The target was a thiamine-binding protein domain-containing protein from bacteria.

Target sequence: MAVVEISVTPLGTGTPSVSEYVAECLKIVQESGLSYQLTPMGTILEGEIEDILAVVQRMHQAPFAAGAVRVSTLIKIDDRRDRADHSMAGKMASVTKRLGKP

Starting binder sequence: SNDGDEEPVATEATGKLKDGDHVADLNVVVVRFKNEKGEEVYGADALLIITPADDPDDALYRVLMTLVYGVKTIEEAKEAARAWARLFVEILLQ

Predicted structure:
Amino acid sequence: MAVVEISVTPLGTGTPSVSEYVAECLKIVQESGLSYQLTPMGTILEGEIEDILAVVQRMHQAPFAAGAVRVSTLIKIDDRRDRADHSMAGKMASVTKRLGKP
Amino acid sequence: SNDGDEEPVATEATGKLKDGDHVADLNVVVVRFKNEKGEEVYGADALLIITPADDPDDALYRVLMTLVYGVKTIEEAKEAARAWARLFVEILLQ
């Protein structure tokens, strides 16, 4: 399991309004079924790294459909395997189990 | 720094790897730290930059990796960073 923060930044002339491509990126994340959290710096995703990267690729493409001519995407990965249950999913799974919810 | 702080102990630059119309460049810093038992172990801080081959100053992807694996050797930490970089190139450039 990996915890990843993503920031998609359209660059150059033709940059669309922020609201347009942010909405499309949010839709992509919501439809992915991955655990996510929005931050002022971007989006945090958690899950299997291959699933996360497929989502990131789609998010990277979204501003182009909205008229951007260049996109730069920053991906920050924090993968800690020296502790059990340090991931966001592990913490949420613990709470969910206590409440009897999936 | 020697009391549980992270300490850089090795570096690796893989050189630029051309992949079609793109170039991938991986730089790794192996970091020594102490795990919860006080043992010295290794992880990696790494930067992978993917650029168009015809515009090396135009980063399409910047990947910052903090890989806290607690492995026993510097080479294991380097291999973890290389493995992640290979996966990123394979998936992001499809």

All structures and effects on binding were computed rather than measured.

The first trial made E36->W in a binder loop, where the glutamate had formed a salt bridge with target R83. As modeled, the mutation appeared to impair binding, and the starting design remained the current lead. The variant could not be placed reliably, so whether lost charge or added bulk was responsible stayed unclear.

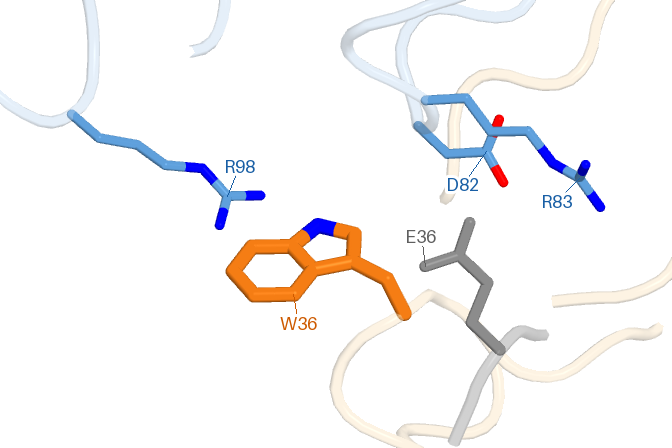
E36->W near target D82, R83 and R98, with the old side chain gray, the new one orange and target residues blue. The close-ups each come from a single predicted structure, whose polar contacts are dashed; a bond that most other predictions lack is treated as absent in the text.

R62->T and V63->F altered the binder's fifth strand, which paired with a target strand. R62 had hydrogen-bonded to target S72 and, backbone to backbone, to T73 and I75, while V63 lay against I75. The predicted verdict was unfavorable, and both were dropped. No dependable structure emerged, though phenylalanine may have crowded a site that suited valine.

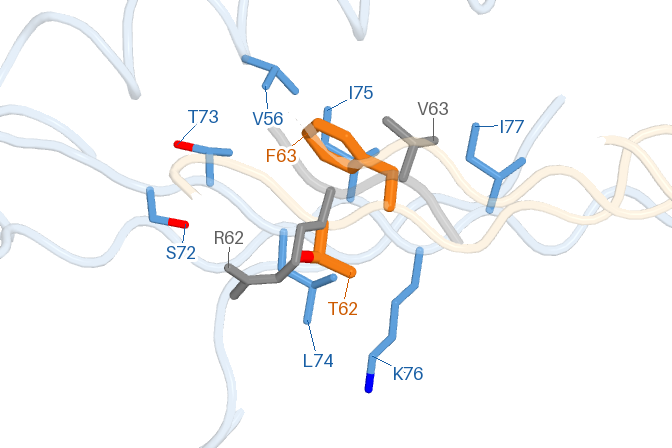
R62->T and V63->F, overlaid on the earlier pose, with target V56 and S72 through I77.

On the same strand came Y61->V and L64->Y. Y61 had rested on target H60, T73 and I75, and L64 on target L74 and K76. The pair was flagged for lower predicted affinity and set aside. Its contacts were uncertain, but losing the broad ring at position 61 was one plausible cost.

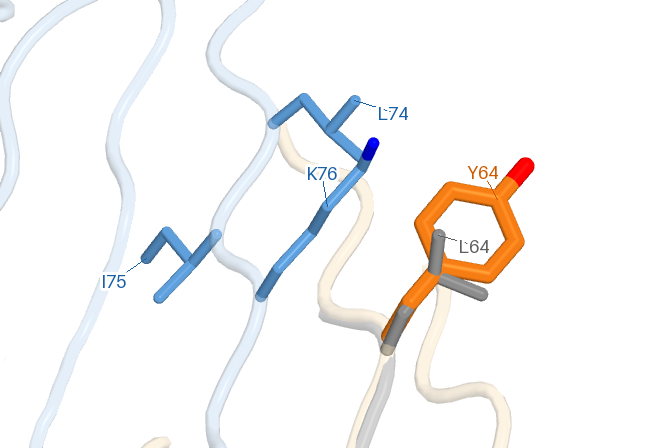
L64->Y, overlaid on the earlier pose, with target L74, I75 and K76.

Farther along, V68->R replaced a valine that touched target R80 and shared backbone hydrogen bonds with D79 and R81. Introduced into the binder, it greatly improved predicted affinity, and the variant became the current lead. R68 kept those contacts and added a backbone bond to target D82, while binder T66 reached target D78 and binder L92 bonded to target Q57. The acidic neighbors may have accommodated arginine despite the like charge of R80.

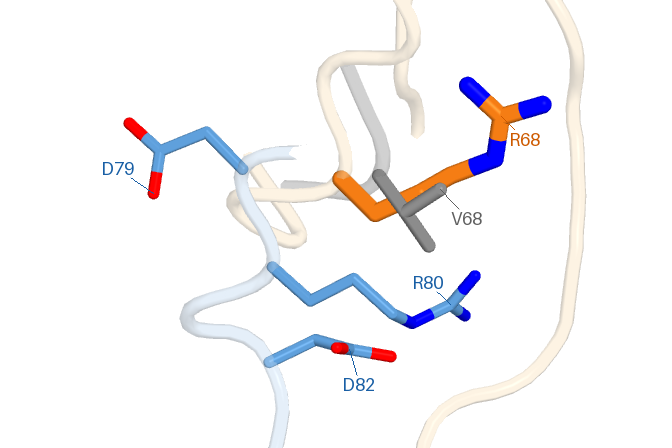
V68->R with target D79, R80 and D82.

F33->Y changed a third-strand residue lying against target D82, and A59->I a loop residue with a backbone hydrogen bond to target S72. The model expected binding to rise, and both were carried forward. I59 kept its bond, Y33 only grazed D82, and binder D3 gained a salt bridge to target R80, while binder L92 left target I75. These shifts offered no clear explanation, and neither mutation could be credited alone.

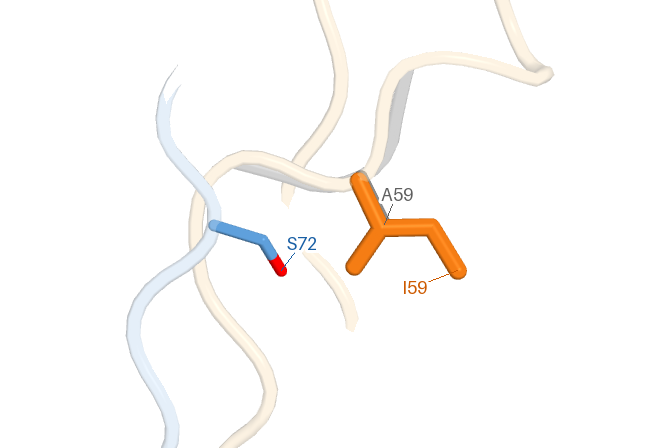
A59->I beside target S72, with the old binder overlaid on the new pose.

E79->N changed a residue of the binder's helix that had no steady target contact. In the model it appeared to leave binding unaffected, and it was not retained. Asparagine found no lasting partner either, which probably explained the result.

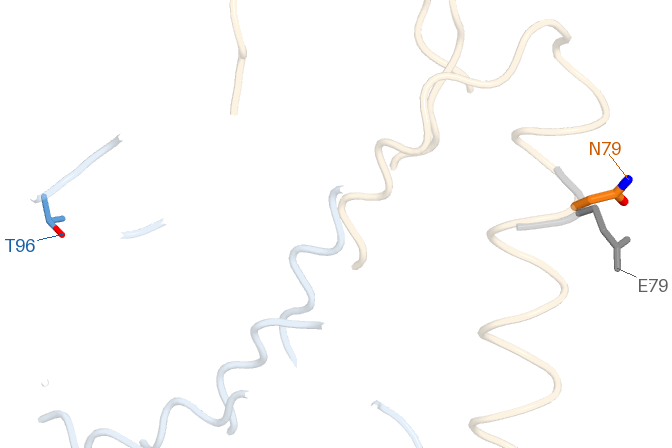
E79->N with target T96.

R62->M was combined with W84->L in the helix. R62 had been touching target L74, and W84 target I49. The computed verdict was neutral, so the current lead stood. M62 preserved the packing and backbone bonds, L84 only brushed target I49 and I77, and binder V63 reached I77, while binder T66 lost target D78. Neither the positive charge nor the large ring seemed essential.

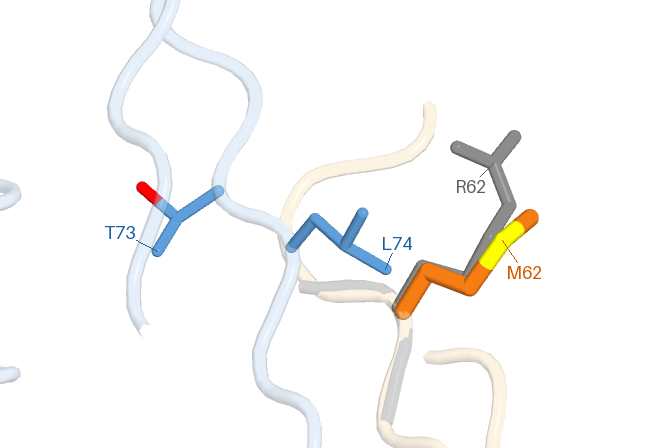
R62->M with target T73 and L74.

A80->Y enlarged a helix residue that had scarcely reached target M92. Predicted affinity registered as flat, and alanine stayed. Tyrosine did settle against M92, suggesting that extra contact there was worth little.

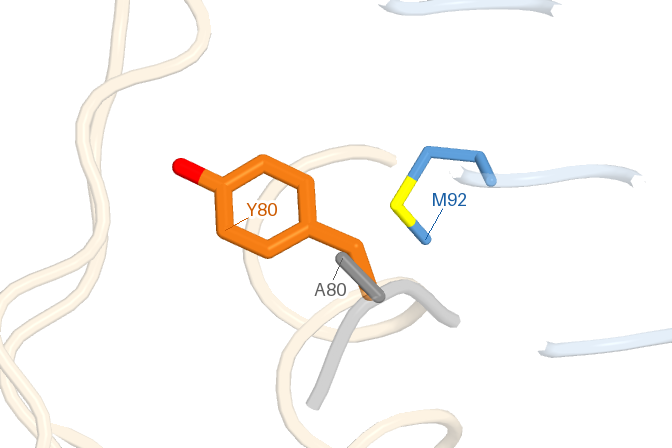
A80->Y with target M92.

L60->Q changed a strand residue paired through its backbone with target T73, and I91->W a helix residue resting on target E50 and L53. Together they left predicted affinity about the same and were not adopted. Those contacts survived, and binder Y69 and A83 reached target V95 and L99, respectively. Position 60 probably tolerated glutamine because its hydrogen bonding needed no particular side chain.

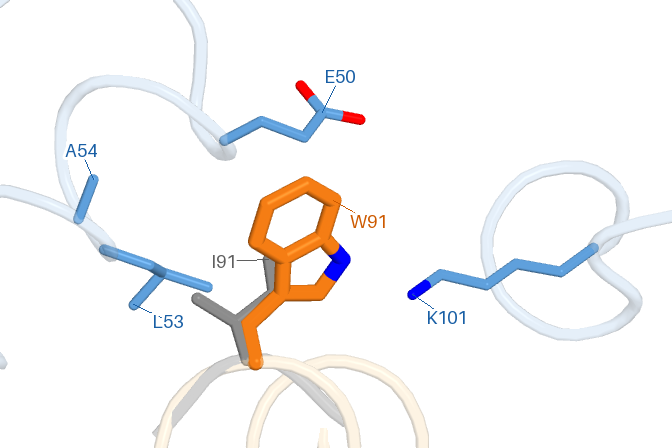
I91->W with target E50, L53, A54 and K101.

L67->I in the strand and E90->N in the helix replaced residues in glancing contact with target D79 and L99, respectively. The model expected binding to hold, and the current lead was unchanged. I67 still skimmed D79, N90 had no steady partner, and the salt bridge from binder D3 to target R80 disappeared. The lost contacts apparently contributed little.

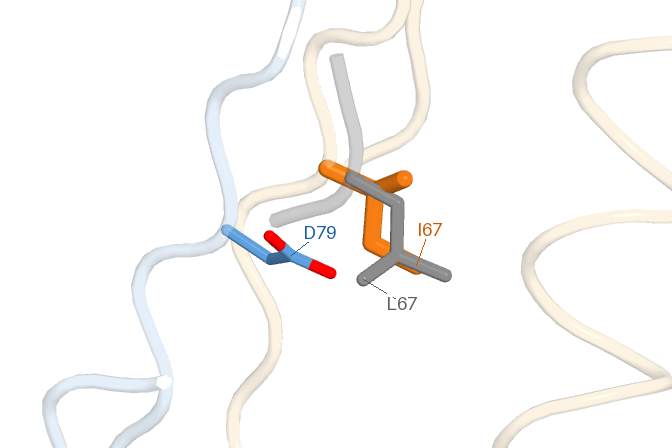
L67->I with target D79.

V63->G and L64->P fell in the middle of the paired strand. V63 had leaned on target I75, while L64 touched target L74 and K76 and shared backbone bonds with I75 and I77. Modeled binding was severely impaired, and the pair was rejected. No reliable pose was obtained, but disrupted pairing was a likely cause: proline lacks the amide hydrogen needed to donate a backbone bond, and glycine removes packing while loosening the chain.

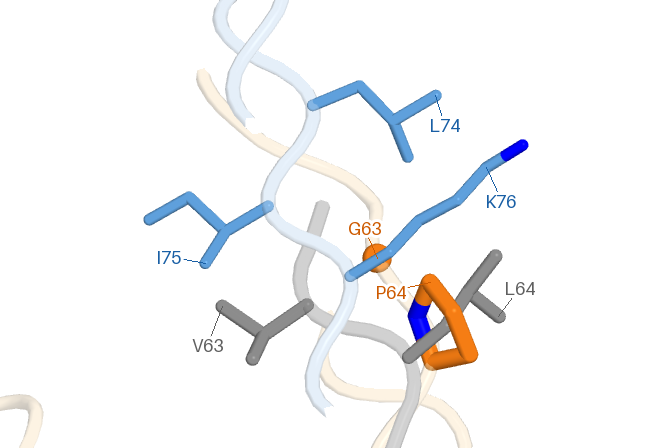
V63->G and L64->P, overlaid on the earlier pose, with target L74, I75 and K76.

W84->M and F88->V removed aromatic rings from the helix, where W84 had contacted target I49, and F88 target L53 and I77. The predicted verdict was favorable, and both entered the current lead. M84 spanned I49 and I77, V88 kept L53, binder V63 gained I77, and binder Y69 hydrogen-bonded to target R81, although binder T66 lost target D78. Smaller nonpolar side chains may have fitted this hydrophobic patch better, but their separate contributions were unresolved.

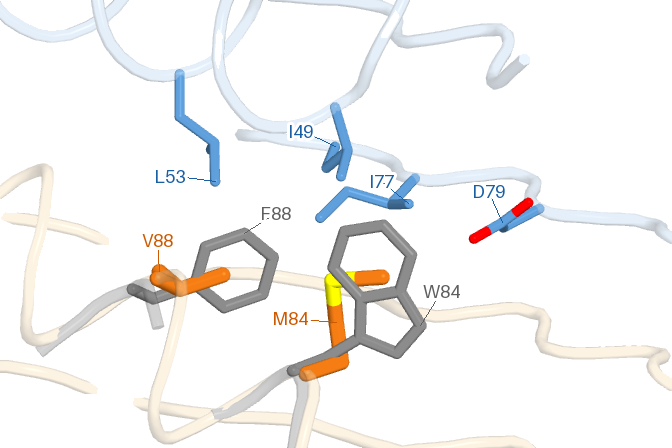
W84->M and F88->V with target I49, L53, I77 and D79, the old binder overlaid on the new pose.

Y33->N replaced a binder tyrosine that by then touched and hydrogen-bonded to target D82, while I59->M changed the loop residue bonded to target S72. Computed affinity was level, and neither was kept. M59 retained the backbone bond, but N33 lost D82, and other contacts lapsed, including that of binder E36 with target R83. The contacts did not explain why these losses cost so little.

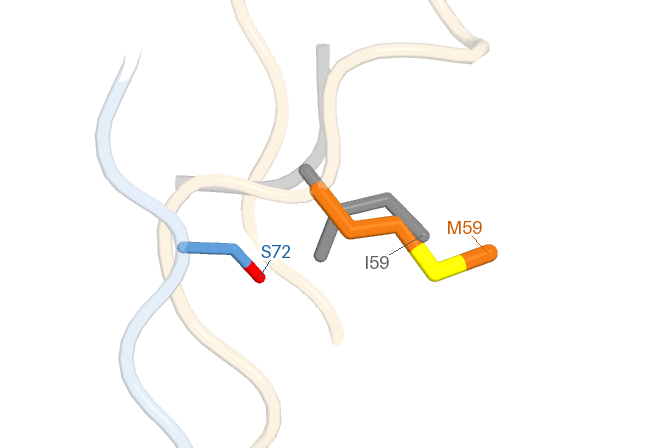
I59->M with target S72.

L64->W put a large ring where leucine had lain across target L74 and K76. With it in the binder, predicted affinity was conserved, and leucine stayed. W64 kept K76 and the backbone bonds but lost L74. This tolerance of bulk hinted that Y61->V had been the costlier partner of L64->Y, although the background had since changed.

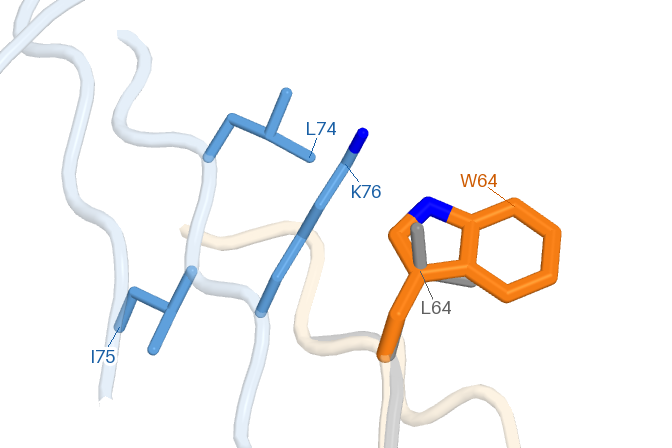
L64->W with target L74, I75 and K76, the old binder overlaid on the new pose.

R62->E and L64->E placed acids at strand positions that had both touched target L74, with L64 also meeting K76. The model expected binding to hold, and the current lead stood. E62 lay against L74, E64 lay against K76, and their backbone bonds persisted. Pairing seemed to matter more than side-chain charge on this face of the strand.

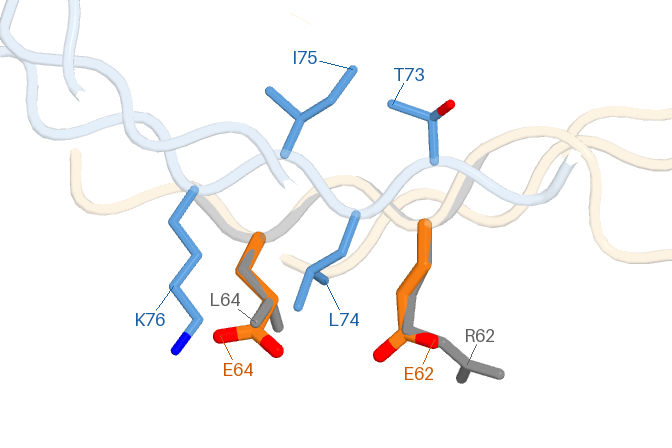
R62->E and L64->E with target T73 through K76.

D58->N changed a loop residue lying against target R70, and R62->T the strand residue over target L74. The modeled verdict was neutral, and neither was taken forward. Both new residues kept the old contacts. Threonine's acceptance here pointed toward V63->F as the earlier liability, though in a different background.

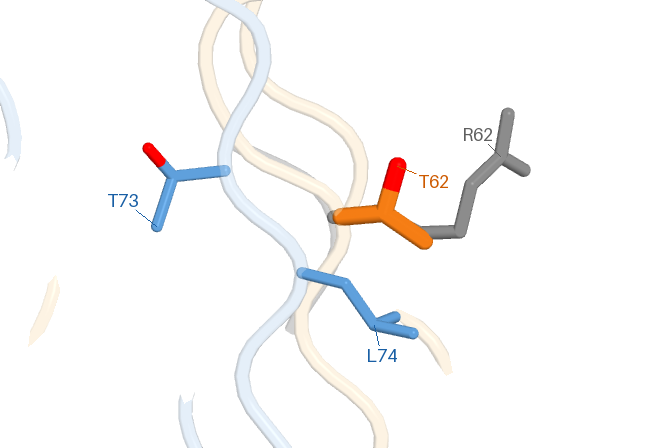
R62->T with target T73 and L74.

Y69->N shortened a loop residue that had touched and hydrogen-bonded to target D79 and R81. Predicted affinity showed no clear change, and tyrosine remained. N69 kept only the packing against R81, while binder R68 recovered a backbone bond to target D82 that had lapsed, perhaps compensating.

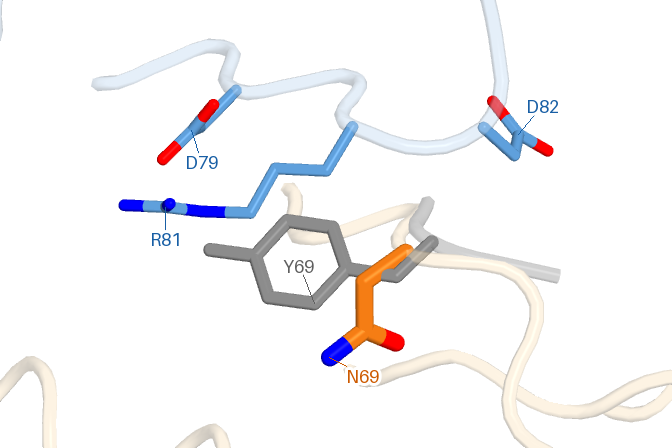
Y69->N with target D79, R81 and D82.

D58->L made the binder residue beside target R70 nonpolar. Once introduced, it gave about the same computed affinity, and it was not adopted. Leucine still lay against R70, as asparagine had, suggesting that a negative charge was unnecessary there.

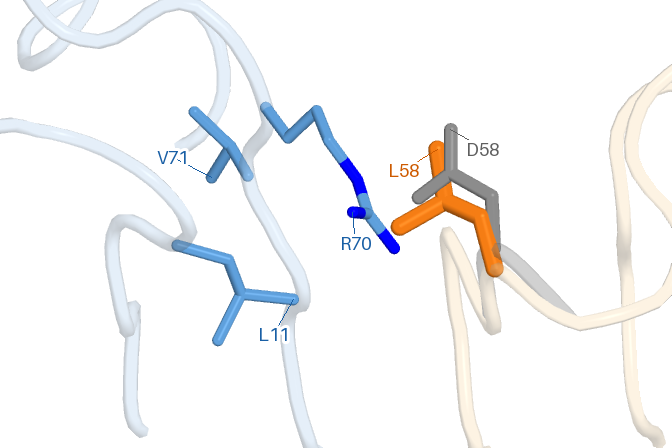
D58->L with target L11, R70 and V71.

The best design overall carried F33->Y, A59->I, V68->R, W84->M and F88->V. Its interface was modeled with confidence, and its predicted binding was far better than that of the start.

Final binder sequence: SNDGDEEPVATEATGKLKDGDHVADLNVVVVRYKNEKGEEVYGADALLIITPADDPDDILYRVLMTLRYGVKTIEEAKEAARAMARLVVEILLQ

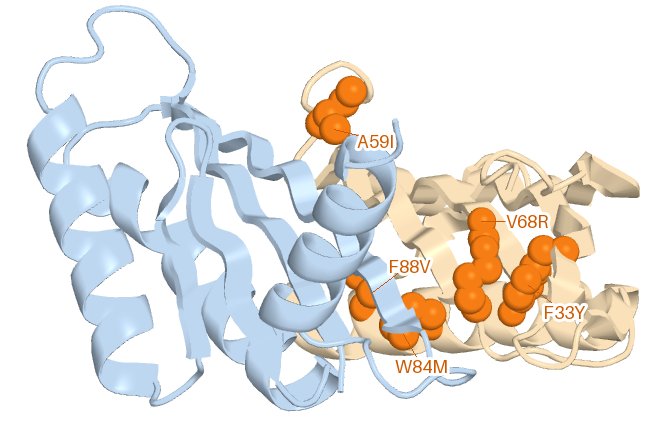
The whole final complex, with the target pale blue, the binder pale orange and side chains that differ from the start as orange spheres.

The predictions favored a binder strand whose backbone, at positions 60, 62, 64, 66 and 68, paired with the target from T73 to R81. Arginine at binder position 68, near target D79 and D82, gave the only large gain. On the binder's helix, they favored moderately sized nonpolar side chains, M84 together with V88, against target I49, L53 and I77. Binder Y33 and I59 helped as a pair but later proved replaceable, and positions 58, 62 and 64 accepted varied chemistry.

The predictions also supported keeping an aromatic residue at binder position 61 and a compact hydrophobic one at 63, both against target I75, although that evidence came from paired mutations. They disfavored tryptophan in place of binder E36 and, most strongly, glycine and proline together in the middle of the paired strand.